The binding site on this DUF3887 domain-containing protein from Aquimarina poses a problem of mixed chemistry. Its strands carry methionine, leucine and phenylalanine side chains among acidic groups, an arginine and a histidine, so a binder must cover greasy surface without stranding the charges beside it. The binder here is a 121-residue nanobody. All structures and effects on binding are a model's predictions, not measurements.

Target sequence: MRKLTYVLLLFGFHFGFAQTDADYDKSITTAIEAFKTGDEKKVFDLFSTDLQTTLSAEKIKELLTGTVKEFGAPSGEFDFMMEEEGVKRYLIQTDVDSFMLEIKLSGDLKITSFSVH

Starting nanobody: QVQLQESGGGLVQAGGSLRLSCAASGTIVSRHVTGWYRQAPGKEREFVAAIMIRGSTEYADSVKGRFTISRDNAKNTVYLQMNSLKPEDTAVYYCAVRIIDSRGRLIDKYWGQGTQVTVSS

Residues are numbered sequentially along each chain, not by an antibody scheme. Each mutant is built from and compared with the reference, the best design up to that point. Mutations are always in the binder.

## Mutant 1: L106Y

L106, in CDR3, only grazes target E77 and D79. With L106Y, predicted binding comes out weaker than for the reference. The model cannot place the mutant reliably. A rigid ring may fit poorly here, although such light original contacts explain little.

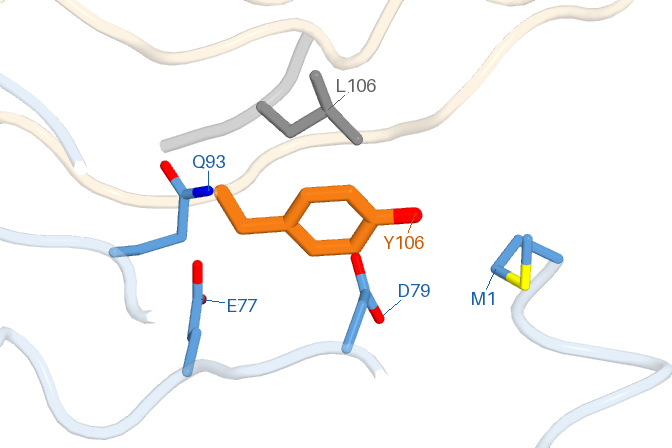
L106Y near target E77, D79 and Q93, with the old side chain gray, the new one orange and target residues blue. In every panel, a dashed line is a polar contact in that particular model; only those that persist from model to model count as bonds in the text.

## Mutant 2: I53F

I53, in CDR2, rests against target D97 and hydrogen-bonds to it through the backbone. I53F is likely a setback, and no dependable pose emerges. Phenylalanine can offer the same backbone bond, so the cause may be its bulk crowding the target loop.

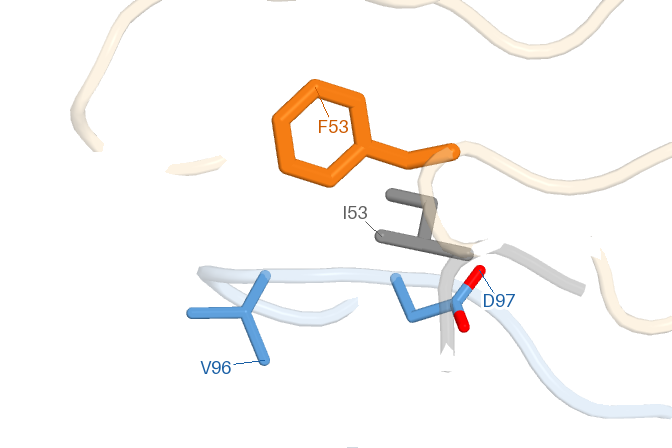
I53F beside target V96 and D97.

## Mutant 3: M52Y, I53N, K109N

In CDR2, M52 lies against target L91 and M100, and I53 against target D97; in CDR3, K109 forms a salt bridge with target D79. This mutant is predicted to bind more loosely than the reference. Its placement is uncertain. Added polarity at a greasy contact and removal of a charge pair are both plausible costs.

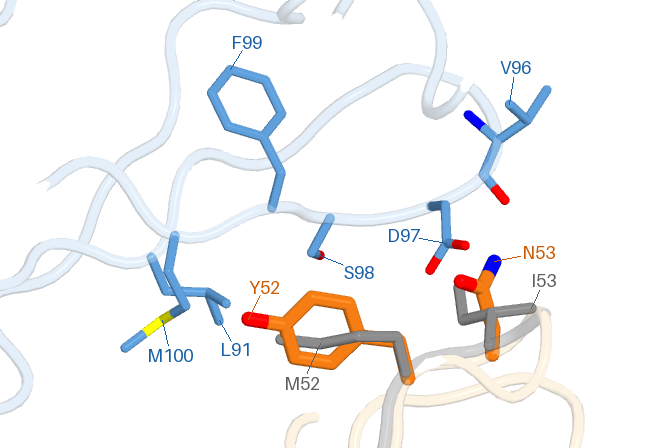
M52Y and I53N overlaid on the earlier pose, with target L91, D97 and M100.

## Mutant 4: S56K, E58D

Both sites are in CDR2. S56 brushes target F71, while E58 contacts target M100 and hydrogen-bonds to H117. The predicted affinity conferred by S56K and E58D far exceeds that of the reference, and the mutant replaces it.

K56 lies along target F71 and hydrogen-bonds to the H117 backbone. D58 keeps the glutamate's partners and adds a salt bridge with target R89. Binder K64 no longer sits near that like charge, though binder R54 loses its salt bridge to target D97. Longer reach at 56 and charge pairing at 58 may both contribute.

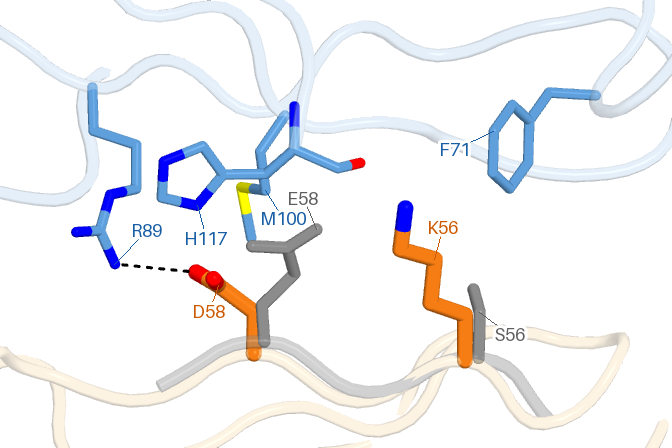
S56K and E58D with target F71, R89, M100 and H117.

## Mutant 5: V33I, D58G

V33, in CDR1, lightly touches target L91, D97 and S98, and D58 engages target R89, M100 and H117. Relative to the reference, V33I with D58G makes the predicted interaction far weaker. No reliable pose is found. Glycine cannot supply the salt bridge, a likely cost, though the larger isoleucine may also interfere.

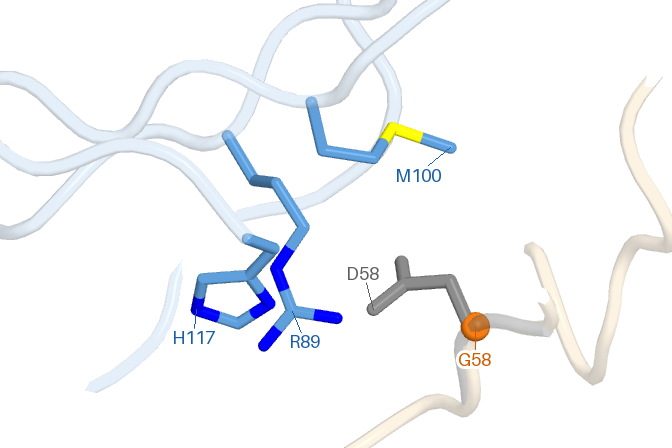
D58G overlaid on the earlier pose, with target R89, M100 and H117.

## Mutant 6: M52L, D58L, R105S

M52 now contacts target S98 and M100, D58 pairs with target R89, and R105 in CDR3 skims target S75 and E77. With these three mutations, computed binding comes out far weaker than for the reference. The binding geometry is unresolved. Leucine at 58 offers no charge to the target's arginine, again suggesting that the acid matters, but its effect is not isolated.

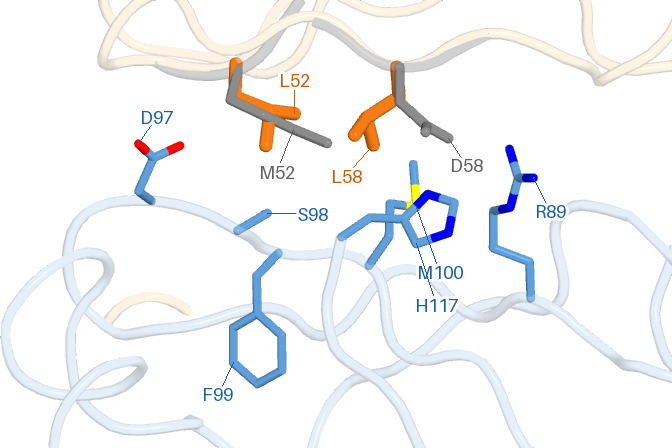
D58L and M52L overlaid on the earlier pose, with target R89, S98, M100 and H117.

## Mutant 7: I100T

I100, in CDR3, sits against target Q93. I100T is likely an improvement and becomes the reference. T100 keeps the same contact, so the gain has no obvious structural explanation. A smaller, more polar side chain that is still branched may better suit the neighbouring glutamine.

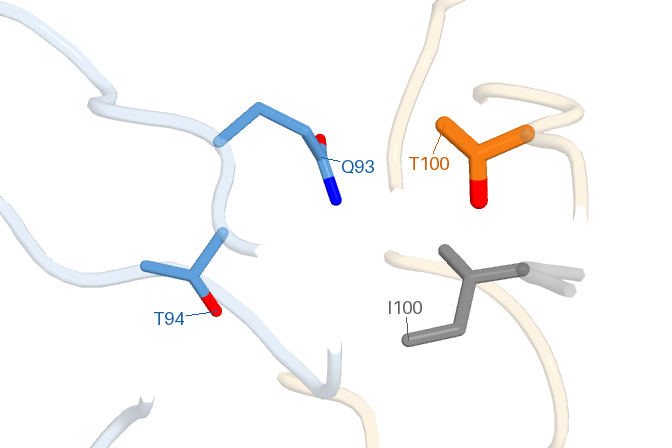
I100T beside target Q93 and T94.

## Mutant 8: V33T

V33 makes only faint contact with target L91 and S98. The V33T mutant is predicted to bind far more loosely than the reference. T33 gains a hydrogen bond to target S98, which does not account for the decline. In these surroundings, the bond may not repay the cost of stripping water from the hydroxyl.

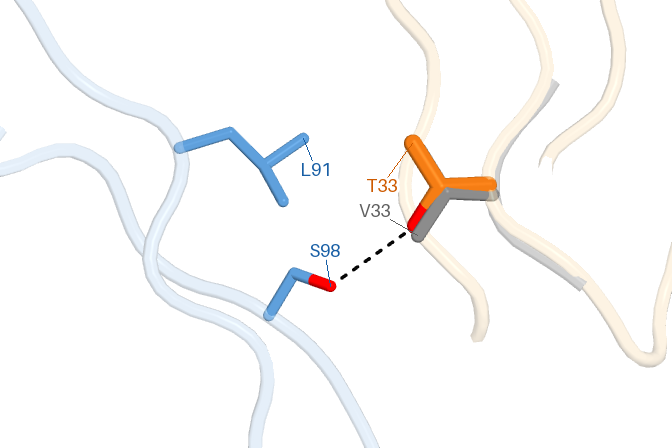
V33T with target L91 and S98.

## Mutant 9: M52F, K56R, R98W

M52 contacts target M100, and K56 contacts target F71. R98, in CDR3, forms a salt bridge with target D79, leans on L91 and hydrogen-bonds to Q93. The modelled affinity conferred by these mutations exceeds that of the reference, and all three are carried forward.

F52 spreads across target S98, F99 and M100. R56 keeps the F71 contact while adding a salt bridge to target D97 and a hydrogen bond to the S98 backbone. W98 covers target M81 and L91 and hydrogen-bonds to D79. Binder D61 loses contact with target M82. Broader nonpolar coverage with polar partners still satisfied probably underlies the shared gain.

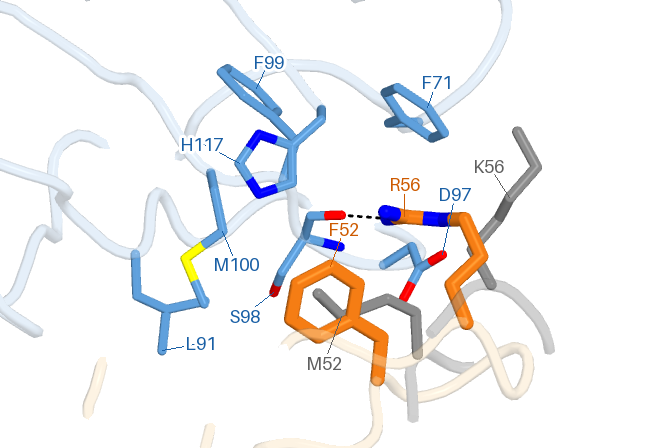
M52F and K56R with target F71, D97, S98, F99 and M100.

## Mutant 10: W98Y

W98 spans target M81 and L91 while hydrogen-bonding to D79. Relative to the reference, W98Y makes the predicted interaction weaker. Y98 retains the hydrogen bond and the L91 contact but no longer reaches target M81. The larger indole ring appears to cover this patch better.

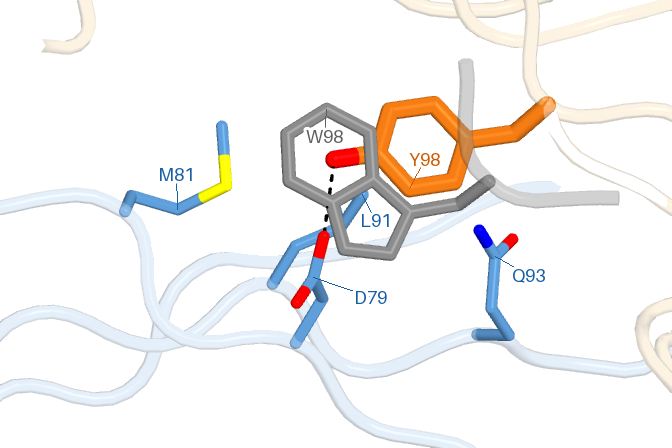
W98Y with target D79, M81 and L91.

## Mutant 11: F52P, S102D, G104D

F52 covers target S98, F99 and M100. In CDR3, S102 grazes target D95, and the G104 backbone hydrogen-bonds to target S75. With these mutations, predicted binding comes out far weaker than for the reference. The model finds no trustworthy arrangement. Proline removes the aromatic ring and may distort CDR2, while the new aspartates may be repelled by this acidic part of the target.

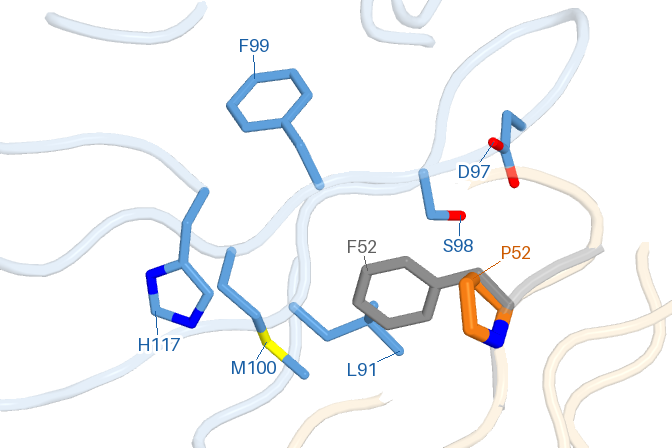
F52P overlaid on the earlier pose, with target S98, F99 and M100.

## Mutant 12: T100A, L106R

T100 touches target Q93, and L106 now rests on target E77. T100A with L106R is likely a large setback.

The binder shifts, bringing A100 against target E77 and leaving R106 only skimming E77 and F78. Binder I53 and R54 lose their backbone hydrogen bonds to target D97, and R54 leaves V96. New contacts, including an R54 salt bridge to D97 and a hydrogen bond from binder Y37 to the target M81 backbone, apparently do not compensate.

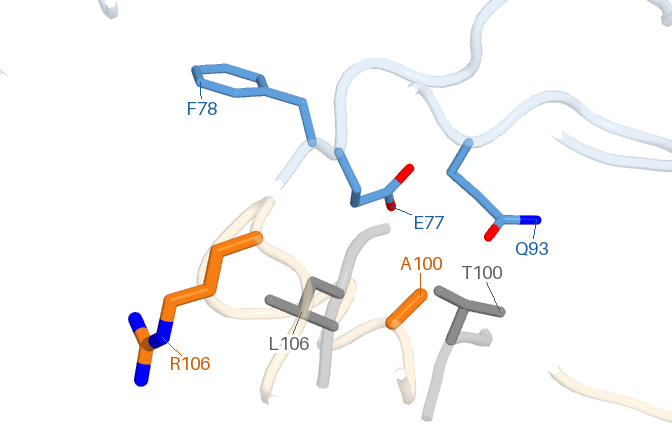
T100A and L106R with target E77, F78 and Q93, the old binder overlaid on the new pose.

## Mutant 13: W98F, R105G, L106F

W98 engages target D79, M81 and L91, R105 brushes target S75 and E77, and L106 lies against E77. This mutant is expected to bind far more loosely than the reference.

F98 keeps the nonpolar contacts but cannot donate a hydrogen bond to target D79, and G105 and F106 only graze target E77. The binder again shifts, exchanging the CDR2 backbone bonds to target D97 for an R54 salt bridge. The missing donor is one plausible cause among the three mutations.

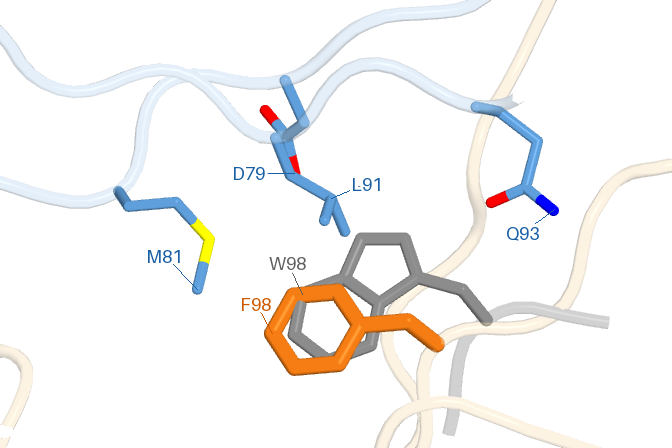
W98F with target D79, M81 and L91.

## Mutant 14: D58E, R103S, G104R

D58 engages target R89, M100 and H117. In CDR3, R103 lightly touches target S75, T94 and D95, and G104 bonds to S75 through its backbone. The predicted affinity conferred by these mutations roughly equals that of the reference, which is retained.

E58 keeps the R89 salt bridge and M100 contact but loses the H117 bond, while S103 and R104 make no stable contact. The pose shifts and the CDR2 backbone bonds to target D97 go, but binder Y37, R54 and R56 gain polar contacts. Either acid therefore seems workable at 58, and losing those backbone bonds need not be costly.

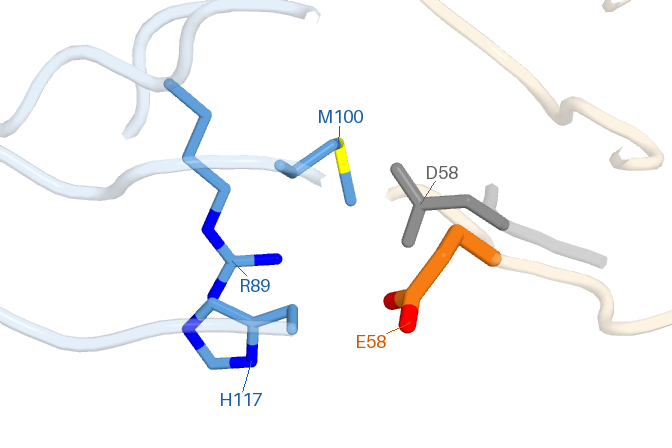
D58E with target R89, M100 and H117.

## Mutant 15: R56K, T100S, R105I

R56 engages target F71, D97 and S98, T100 touches target Q93, and R105 skims target S75 and E77. Relative to the reference, these mutations make the computed interaction far weaker.

K56 keeps only the F71 contact, and binder R54 loses target V96. S100 hydrogen-bonds to target Q93, and I105 settles against E77. Lysine may be unable to bridge D97 and S98 as arginine's broad guanidinium group does, though the other mutations could share the cost.

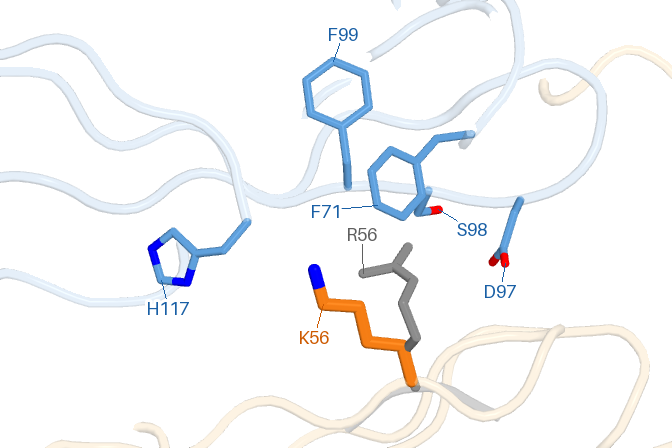
R56K with target F71, D97 and S98.

## Mutant 16: V33T, R103G

V33 now sits against target L91, and R103 grazes target S75, T94 and D95. With V33T and R103G, predicted binding comes out stronger than for the reference, and both are kept.

T33 retains the L91 contact and hydrogen-bonds to target S98, while G103 keeps the same faint contacts as arginine. V33T alone fared far worse in mutant 8, before F52, R56 and W98 were present. Those residues may accommodate threonine better, or glycine may relax CDR3; the contacts do not distinguish these explanations.

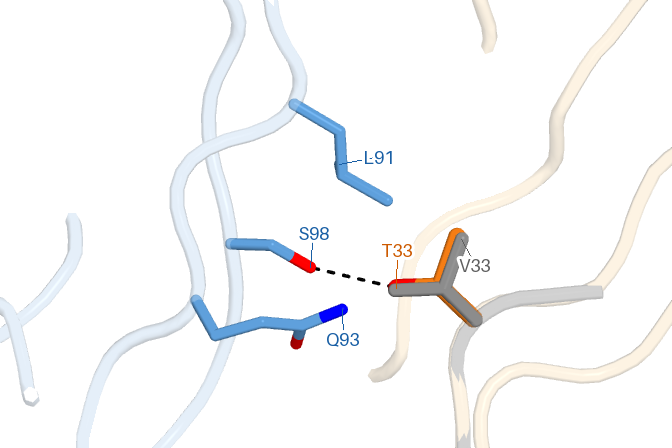
V33T with target L91, Q93 and S98.

## What the predictions favor

Mutant 16 is the best design overall, with a confidently modelled interface and predicted binding far stronger than at the start. It carries V33T, M52F, S56R, E58D, R98W, I100T and R103G.

Final sequence: QVQLQESGGGLVQAGGSLRLSCAASGTIVSRHTTGWYRQAPGKEREFVAAIFIRGRTDYADSVKGRFTISRDNAKNTVYLQMNSLKPEDTAVYYCAVWITDSGGRLIDKYWGQGTQVTVSS

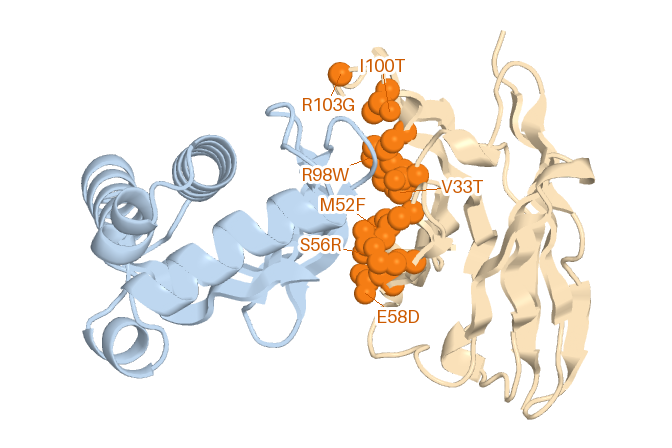
The final complex, with the target pale blue, the binder pale orange and side chains that differ from the start as orange spheres.

The predictions favor aromatic cover for the target's nonpolar strand face: phenylalanine at binder position 52 over L91 and M100, and tryptophan at 98, which reaches M81 while bonding to D79. Around this core they favor complementary charges, with arginine at 56 along target F71 and D97 and an acid at 58 facing target R89. Threonine suits position 100 beside target Q93, whereas its value at 33 depends on context. Of these preferences, only threonine over isoleucine at 100 and tryptophan over tyrosine at 98 rest on single mutations.

Unchanged binder residues complete the interface: F47 on target M81 and M82, I53 and R54 at target D97, and K109 paired with target D79. The predictions argue against phenylalanine at 53 and tyrosine at 106. Less directly, they also disfavor removing the acid at 58, placing proline at 52, and adding acids to the CDR3 tip beside the target's acidic loops.